Nanobody mutations against a Stutzerimonas YafO family toxin

The target was a YafO family toxin from a type II toxin-antitoxin system of Stutzerimonas.

Target sequence: MPAVVISRSLRAALTDEPAKDLAAEFRDYKSGALSFGGTFGRDKRFSWPSEAVSHELWHVHLEDEAAIPTWDRLTANFHLRNYTQDNYTSDTMLVYGRLWAAYKAPFLLHSILSPNGHAMMEDGTGMRALAYEYCAEVDAYRREMPGGGWILVE

Starting nanobody, numbered sequentially along the chain: QVQLQESGGGLVQAGGSLRLSCAASGNISRPHRFGWYRQAPGKERELVAGITSYGLAFYADSVKGRFTISRDNAKNTVYLQMNSLKPEDTAVYYCAVRIYSTSPSRRNTEYWGQGTQVTVSS

In silico complex, binder last:
């Protein structure tokens, strides 16, 4: 069951209690203890730009105000063909990855793209900067363990 | 089984403020979303404010800038601070919680409070 680490930038954006809650929910989601359709929806690896691809970044859609009616309807109609994780879309995305290339490696939750997440993902300059920031966070975490004041949920 | 209890309603003059509380008891350990809804006589229940499991607050257009939702996870309590109240805010206010499913084949479970009356006199 992989640990979940919150980046320093995401911690600053959410503050400590929401960040811990998000990390715990993410761990439960990835372990299978929590299903999609609550906080987390569509979950995909970046296919572009090359920096996000090479660092194996992922984005998972988060429940937000605009998505709630659709997500509630999909869940209420769980017997229908459109009840699939890929249909739980929103314009709020959590960017994340693994700290190293292994299936047991901890996840690093990096940043939330909001309120125009899809437009932000189309911004190549912004996404390259994000990928570099992600790598810097990974490097900082690896240098500073076991003590560095990082939020980590196991 | 989750039970929700609203409190803090009452009579207030236009321009005044009230703070509603909703305390959750029972098994609420799973991730969940809170919402405040209201229903005036003869009208459909409407969403007033909500807060996602990770803390994103959202509001109906009619209350933006006047109402603030917040939550205290240690107390399993959600709050609605209502400022600059207007007579059209008069309604029964309901707290609701949506507890997320642990299985794709199971529906989310939703619980509602009994409501608290807010009356805004002109």
């Amino acid at each position: 069951m992989p640990a979940v680490v919150i980046s320093r930038s995401l911690r600053a954006a959410l503050t400590d209690e929401p960040a811990k809650d998000l990390a715990a929910e993410f761990r439960d989601y990835k372990s299978g203890a929590l299903s999609f359709g609550g906080t987390f929806g569509r979950d995909k690896r970046f296919s572009w730009p090359s920096e996000a691809v090479s660092h194996e970044l992922w984005h998972v859609h988060l429940e937000d105000e605009a998505a709630i009616p659709t997500w509630d309807r999909l869940t209420a109609n769980f017997h229908l063909r459109n009840y699939t994780q890929d249909n739980y879309t929103s314009d709020t995305m959590l960017v994340y990855g693994r700290l190293w290339a292994a299936y047991k490696a901890p996840f690093l939750l990096h940043s939330i793209l909001s309120p125009n997440g899809h437009a932000m993902m189309e911004d190549g300059t912004g996404m390259r900067a994000l990928a570099y920031e992600y790598c810097a966070e990974v490097d900082a975490y690896r240098r500073e363990m076991p003590g560095g004041g990082w939020i980590l949920v196991e | 089984q989750v039970q929700l209890q609203e409190s803090g309603g009452g009579l207030v003059q236009a321009g005044g403020s009230l703070r509603l509380s909703c305390a959750a008891s029972g098994n609420i350990s799973r991730p969940h979303r809170f919402g405040w809804y209201r229903q005036a006589p003869g009208k459909e229940r409407e969403l007033v404010a909500g807060i996602t499991s990770y803390g994103l607050a959202f509001y109906a257009d009619s209350v933006k800038g006047r109402f603030t939702i917040s939550r205290d996870n240690a107390k399993n309590t959600v709050y609605l601070q209502m400022n600059s109240l207007k007579p059209e805010d008069t309604a029964v206010y309901y707290c609701a919680v949506r507890i997320y499913s642990t299985s794709p084949s199971r529906r989310n479970t939703e619980y509602w409070g009994q409501g608290t009356q807010v009356t805004v006199s002109s």

All structures and binding effects described here were predicted by a model, and none was measured in an experiment.

1. The first round put valine in place of Ser105, a residue in the nanobody's CDR3 that only grazed target Phe78. Computed binding was essentially unchanged. The valine brushed target Phe78 and Tyr83, probably too lightly for its hydrophobic surface to matter. The starting sequence remained the working design.

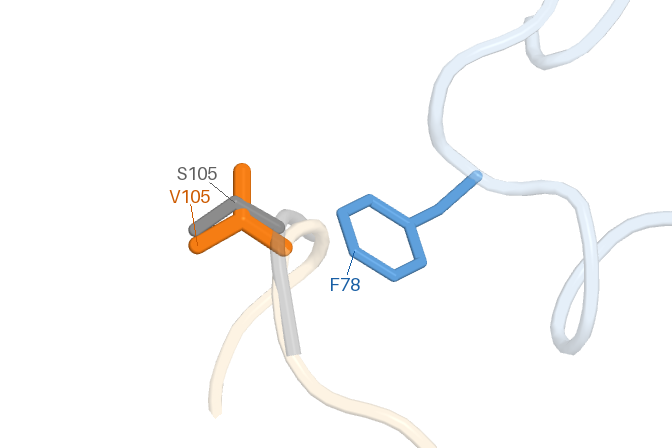
Valine in place of Ser105 near target Phe78, with the old side chain in gray, the new one in orange and the target in blue. In every panel, a dashed line is a polar contact in that particular model; only those that persist from model to model count as bonds in the text.

2. Aspartate went in place of Tyr54 in CDR2, which had rested against target Leu22, Thr39 and Leu62 and hydrogen bonded to the backbone of Glu63. Predicted affinity was far lower, and the mutation was dropped. The variant could not be placed reliably on the target. A likely reason is that aspartate removed the ring's packing surface while bringing a negative charge to an acidic area.

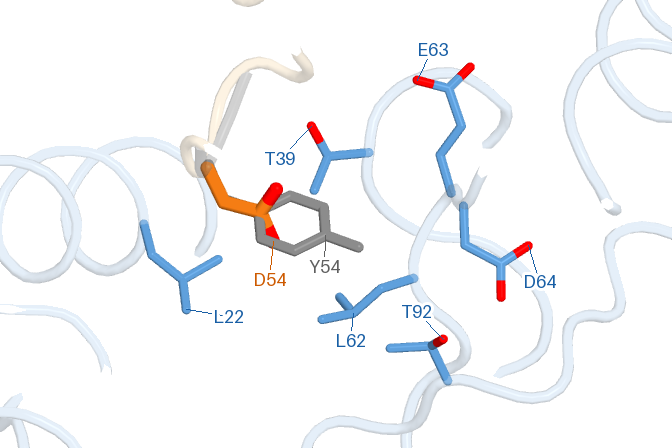
Aspartate in place of Tyr54, laid onto the earlier design's pose, with target Leu22, Thr39, Leu62, Glu63 and Asp64.

3. Histidine was tried in place of Phe58, a CDR2 residue lying against target Glu65 and Ile68. The variant was a poorer predicted binder and was not kept. Histidine still met Glu65 but no longer packed against Ile68, which suggests that a smaller, more polar ring was a worse partner for that hydrophobic side chain.

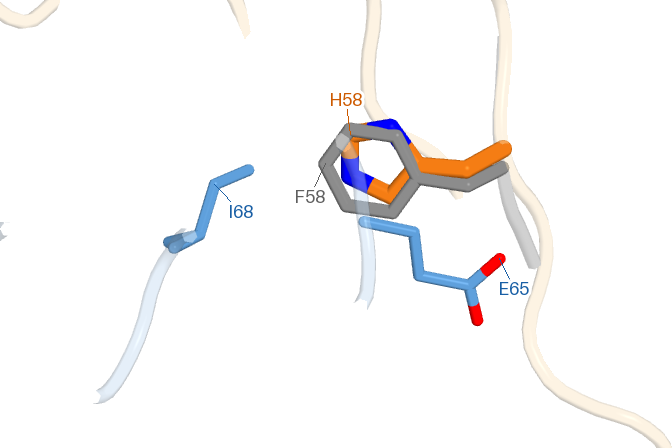
Histidine in place of Phe58, beside target Glu65 and Ile68.

4. This round combined leucine in place of Ser53 in CDR2 with phenylalanine in place of Arg98 and glycine in place of Arg106 in CDR3. Ser53 had hydrogen bonded to target Glu25 and Thr39, Arg98 had formed a salt bridge with target Asp72, and Arg106 had skimmed target Thr75. Computed binding went down, so the set was discarded. Leu53 lay against target Asp21 and Glu25, Phe98 found no lasting partner, and Gly106 stayed marginal. The lost polar bonds may have outweighed new contacts from binder Thr52 to target Glu63 and from binder Ser105 to target His79.

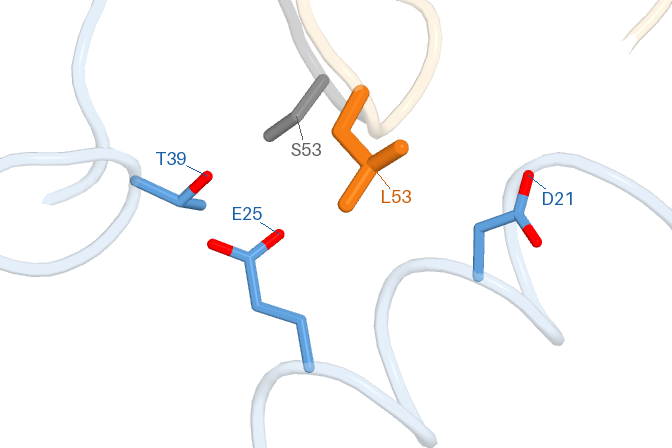
Leucine in place of Ser53, with target Asp21, Glu25 and Thr39.

5. The nanobody received lysine in place of Arg33 in CDR1, plus serine in place of Arg98 and valine in place of Tyr100 in CDR3. Arg33 had formed salt bridges with target Glu63 and Asp72 and leaned on Ile68. Arg98 had also paired with Asp72, while Tyr100 had covered target Gly38 and hydrogen bonded to Glu63. The combination underperformed badly in silico and was set aside. Lys33 kept only the Glu63 bridge, Ser98 made no stable contact, and Val100 kept only Gly38, although binder Ser105 picked up target His79. Losing both bridges to Asp72 was a plausible cause, but the mutations' effects could not be separated.

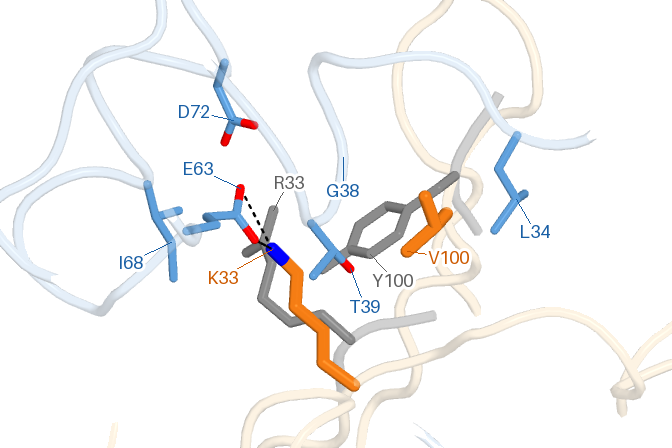
Valine in place of Tyr100 and lysine in place of Arg33, with target Gly38, Glu63, Ile68 and Asp72.

6. Leucine went in place of Phe58, the CDR2 ring against target Glu65 and Ile68. This was predicted to weaken binding greatly, and phenylalanine stayed. No dependable bound arrangement emerged. Together with the histidine result, this suggested that the site favored a side chain both aromatic and nonpolar.

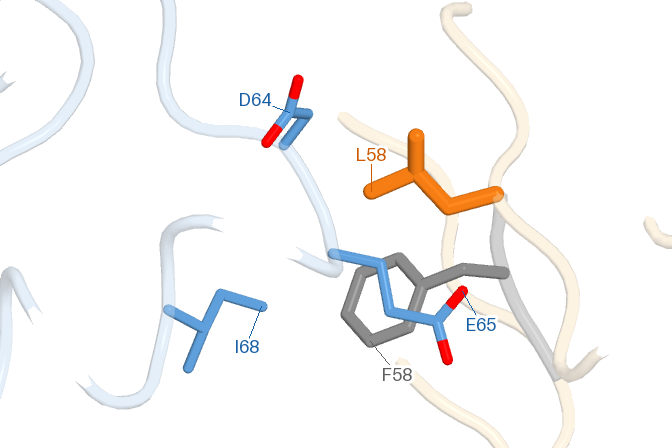
Leucine in place of Phe58, near target Asp64, Glu65 and Ile68.

7. The mutations were arginine in place of Tyr54, arginine in place of Leu56 and valine in place of Arg106. In CDR2, Tyr54 had contacted target Leu22, Thr39, Leu62 and the Glu63 backbone, and Leu56 had rested on target Asp64. Arg106 in CDR3 had hardly reached target Thr75. Computed binding fell steeply, and none was retained. The model gave no trustworthy placement to inspect. As with aspartate at position 54, removal of the tyrosine was a reasonable suspect, and extra positive charge near the target's acidic residues apparently did not compensate.

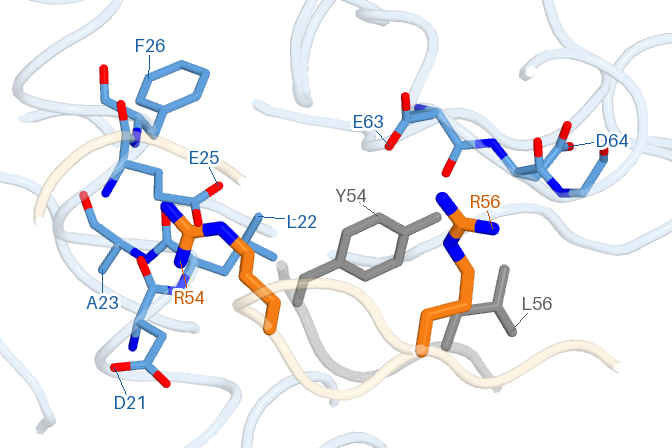
Arginines in place of Tyr54 and Leu56, laid onto the earlier design's pose, with target Asp21, Leu22, Glu25, Glu63 and Asp64.

8. Arginine was put in place of Pro31, which sat in CDR1 against target Leu34. Predicted affinity was lower, so proline was kept. The arginine lay against target Glu25 instead, without forming a salt bridge. It may have given up a hydrophobic contact and proline's stiffening of the loop for little in return.

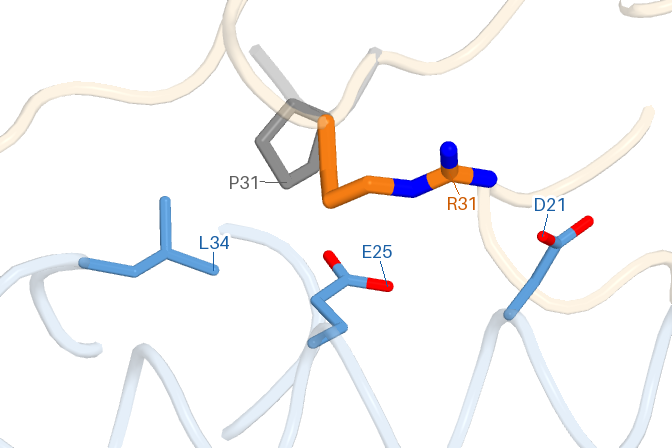
Arginine in place of Pro31, with target Asp21, Glu25 and Leu34.

9. Valine was tested in place of Arg33, the CDR1 residue that bridged target Glu63 and Asp72 and touched Ile68. The result was a far poorer predicted binder and was not carried forward. Its position on the target was uncertain, but a short, neutral side chain could not have supplied either salt bridge, which probably accounted for the drop.

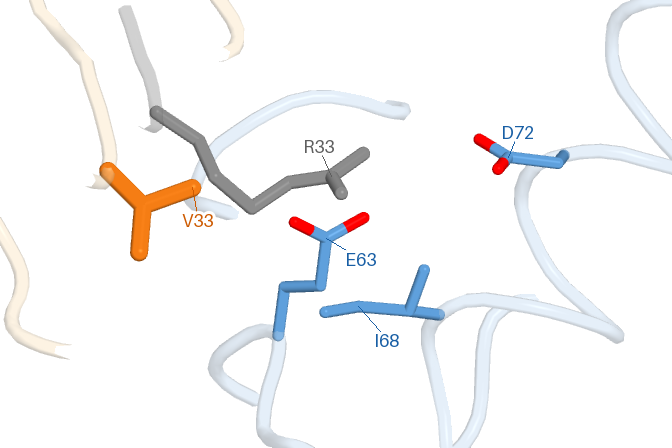
Valine in place of Arg33, with target Glu63, Ile68 and Asp72.

10. Histidine went in place of Arg33, again changing the binder's partner for target Glu63, Ile68 and Asp72. Computed binding went down sharply, and arginine stayed. Histidine kept the Ile68 contact but neither salt bridge. Binder Leu56 and Phe58 also came away from target Asp64 and Ile68 respectively, while binder Leu47 met target Glu65. Histidine, being shorter and mostly uncharged, seemed unable to hold the two acidic groups.

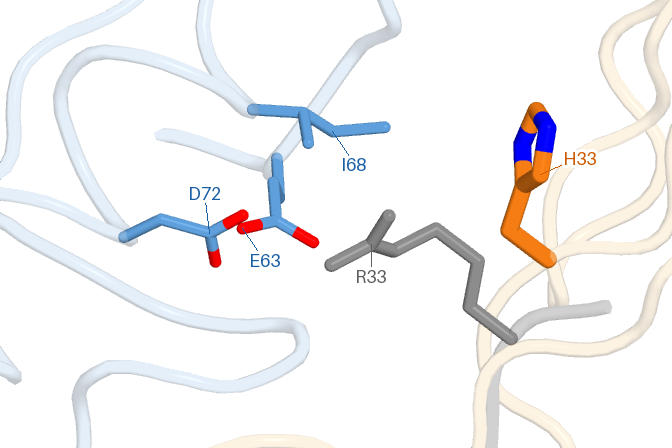
Histidine in place of Arg33, with target Glu63, Ile68 and Asp72.

11. CDR2 received tyrosine in place of Ser53, isoleucine in place of Tyr54 and glutamate in place of Tyr59. Ser53 had bonded to target Glu25 and Thr39, Tyr54 had engaged target Leu22, Thr39, Leu62 and Glu63, and Tyr59 had grazed target Glu65. Predicted affinity was much lower, and the set was dropped. Tyr53 touched target Asp21, Ile54 touched Asp21 and Leu22, and Glu59 remained peripheral. Binder Arg30 gained a salt bridge to target Asp28, but binder Leu56 lost target Asp64, and framework Asn73 lost its hydrogen bond to Asp21. The mutations together probably spoiled the close fit of CDR2.

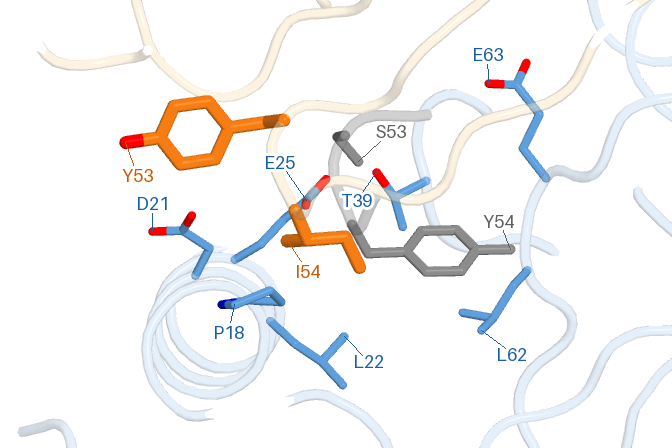
Isoleucine in place of Tyr54 and tyrosine in place of Ser53, with target Asp21, Leu22, Glu25, Thr39 and Leu62.

12. Glycine was tried in place of Tyr59, the CDR2 residue in faint contact with target Glu65. The variant performed about the same in silico and was not adopted. Gly59 made similarly faint contact, and binder Ser53 lost its hydrogen bond to target Thr39. Neither that bond nor the ring at position 59 appeared essential.

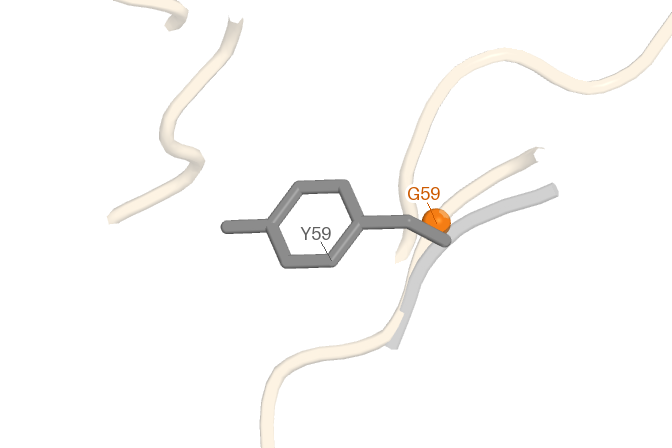
Glycine in place of Tyr59, with no target residue near enough to be drawn.

13. This round put valine in place of Pro31, lysine in place of Ser53 and phenylalanine in place of Tyr59. In the binder, Pro31 had touched target Leu34, Ser53 had bonded to target Glu25 and Thr39, and Tyr59 had brushed target Glu65. The trio was predicted to weaken binding severely and was discarded. Val31 had no consistent contact, Lys53 lay against target Asp21 and Glu25 without a salt bridge, and Phe59 stayed marginal. Binder His32 gained contacts with target Gly38, Thr39 and Glu63, while binder Tyr100 lost its Glu63 hydrogen bond. Position 53 may need a small polar residue, although its larger replacements all came with other mutations.

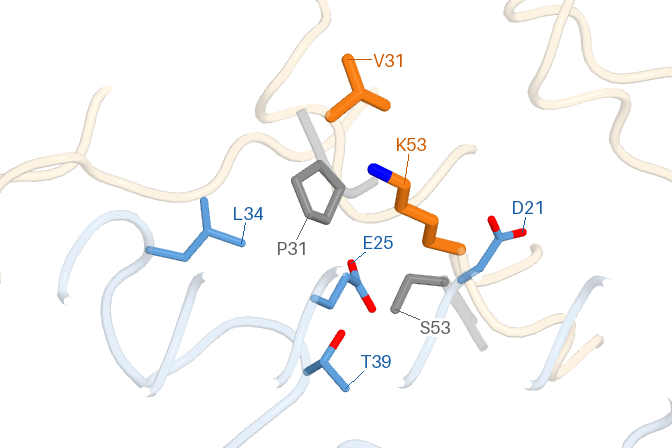
Lysine in place of Ser53 and valine in place of Pro31, with target Asp21, Glu25, Leu34 and Thr39.

14. Phenylalanine went in place of Leu56, which had rested on target Asp64 from CDR2. Predicted affinity held about level, and leucine remained. The ring reached target Leu14 and Ile112 instead, apparently exchanging one contact for others of similar worth.

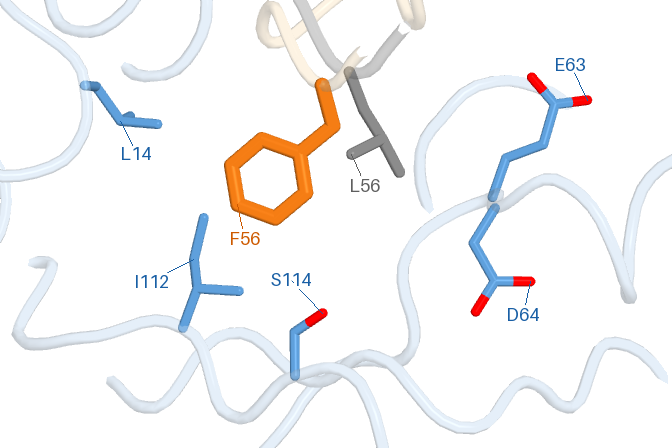
Phenylalanine in place of Leu56, with target Leu14, Asp64 and Ile112.

15. Lysine was put in place of Arg98, the CDR3 residue salt-bridged to target Asp72. Computed binding went up, and this variant became the working design. Lysine preserved the bridge and also packed against Asp72, while binder Ser53 lost its bond to target Thr39. The slimmer charged group may have fitted better at an aspartate that was shared with binder Arg33.

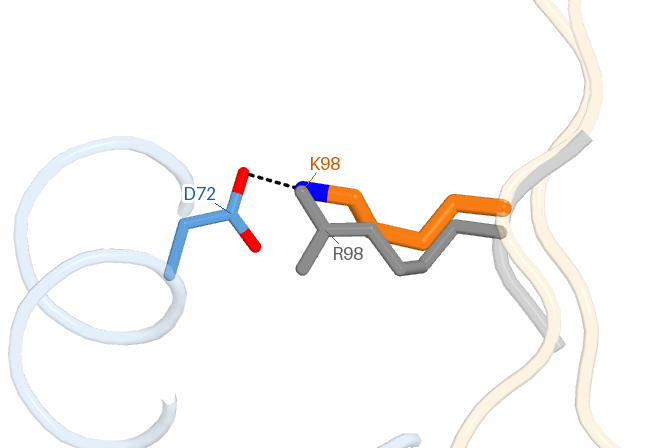
Lysine in place of Arg98, beside target Asp72.

16. The Lys98 design received asparagine in place of Phe58 in CDR2, with tryptophan in place of Ser105 and methionine in place of Arg107 in CDR3. Phe58 had lain against target Glu65 and Ile68, while Ser105 had grazed target Phe78 and Arg107 had packed against it. The variant was a much poorer predicted binder and was not kept. Asn58 retained only Glu65, Trp105 met target His79 through packing and a backbone hydrogen bond, and Met107 moved to target Ala76. Binder Pro31 also gained target Glu25, and binder Ser53 and Tyr100 gained target Thr39. Harm from losing Phe58 would fit rounds 3 and 6, though the CDR3 mutations may have contributed.

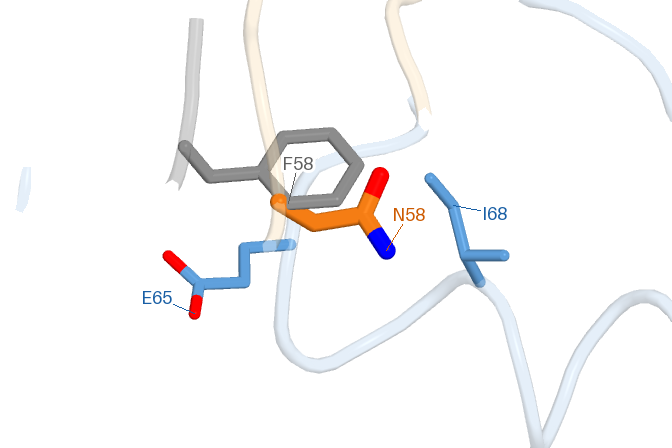
Asparagine in place of Phe58, with target Glu65 and Ile68.

17. Valine was tested in place of His32, a CDR1 residue with no lasting target contact. It outperformed the working design in silico and was carried forward with Lys98. Valine settled against target Gly38, and the nanobody shifted on the target. Binder Arg30 gained packing with target Ala24 and a salt bridge to Asp28, and binder Ser53 regained its bond to target Thr39. Meanwhile, binder Pro31 left target Leu34 and binder Tyr100 lost its bond to target Glu63. A compact nonpolar side chain plausibly suited the exposed backbone at a glycine, although the gain could also have come from the shift.

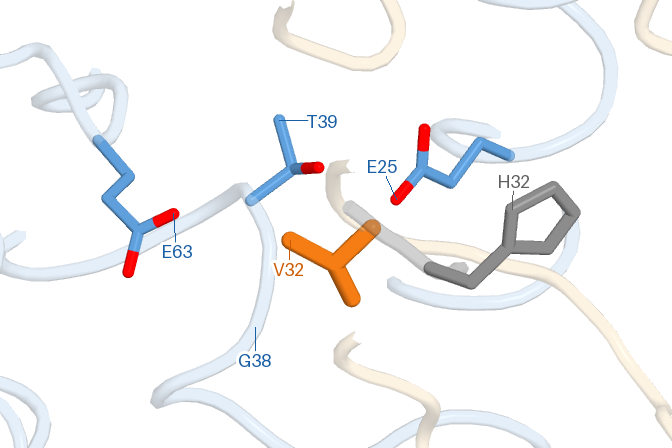
Valine in place of His32, with target Glu25, Gly38, Thr39 and Glu63.

18. This round combined leucine in place of Ala57 in CDR2 with proline in place of Asn108 and isoleucine in place of Thr109 in CDR3. None of the old residues had touched the target consistently. Predicted affinity was higher, and all three mutations joined the working design. Pro108 lay against target Gly37 and Gly38, whereas Leu57 and Ile109 made no stable contact. Binder Arg106 now packed against target Ala33 and bonded to its backbone, binder Arg107 reached target Tyr83, and framework Asn73 let go of target Asp21. Proline may have shaped CDR3 to fit the target's glycine pair, but no mutation was tested alone, so indirect help from the other two remained possible.

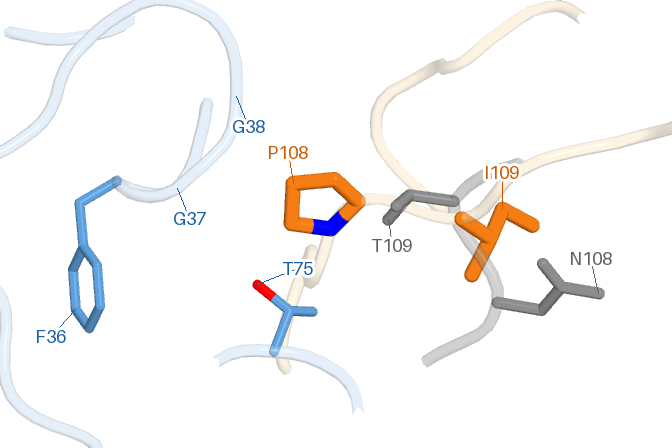
Proline in place of Asn108 and isoleucine in place of Thr109, with the old binder laid onto the new pose, near target Phe36, Gly37, Gly38 and Thr75.

The best design overall carried Val32, Leu57, Lys98, Pro108 and Ile109. It was a far better predicted binder than the starting nanobody, and its interface was modelled with confidence.

Final sequence: QVQLQESGGGLVQAGGSLRLSCAASGNISRPVRFGWYRQAPGKERELVAGITSYGLLFYADSVKGRFTISRDNAKNTVYLQMNSLKPEDTAVYYCAVKIYSTSPSRRPIEYWGQGTQVTVSS

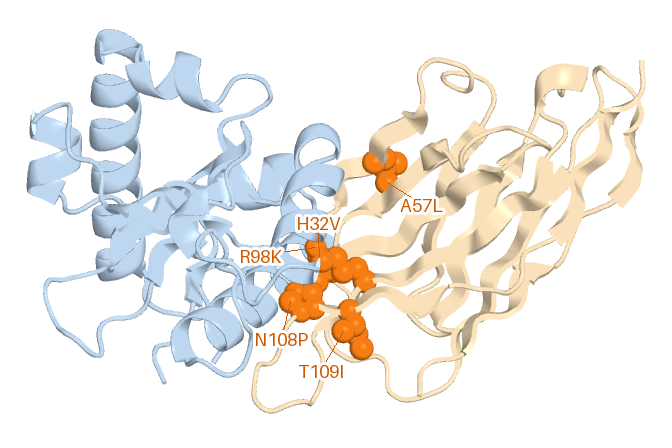
The whole final complex, with the target in pale blue, the binder in pale orange and the side chains that differ from the start as orange spheres.

The predictions favored a binder that met target Glu63 and Asp72 with long, positively charged side chains. In the final model, binder Arg33 and Lys98 each formed salt bridges to both. In CDR2, the preferred residues were tyrosine at 54, against target Leu22, Thr39 and Leu62, and phenylalanine at 58, against target Glu65 and Ile68. Serine at 53, bonded to target Glu25 and Thr39, also seemed preferred, on less direct evidence.

The predictions also favored close coverage of the target loop from Ala33 to Thr39. Compact, nonpolar Val32 and Pro108 of the binder lay against its glycines, while binder Tyr100 and Arg106 hydrogen bonded to its backbone. Nearby, binder Arg30 paired with target Asp28. Binder positions 56, 59 and 105 each tolerated a single mutation without clear benefit.

The changes to avoid, by these predictions, were removing the positive charges facing target Asp72, replacing binder Tyr54 or Phe58, putting arginine at position 31 and probably adding bulk at position 53. Although the site was acidic, no variant that added a positive residue at a new position raised computed binding, so charge appeared useful mainly where it could form a well-placed salt bridge.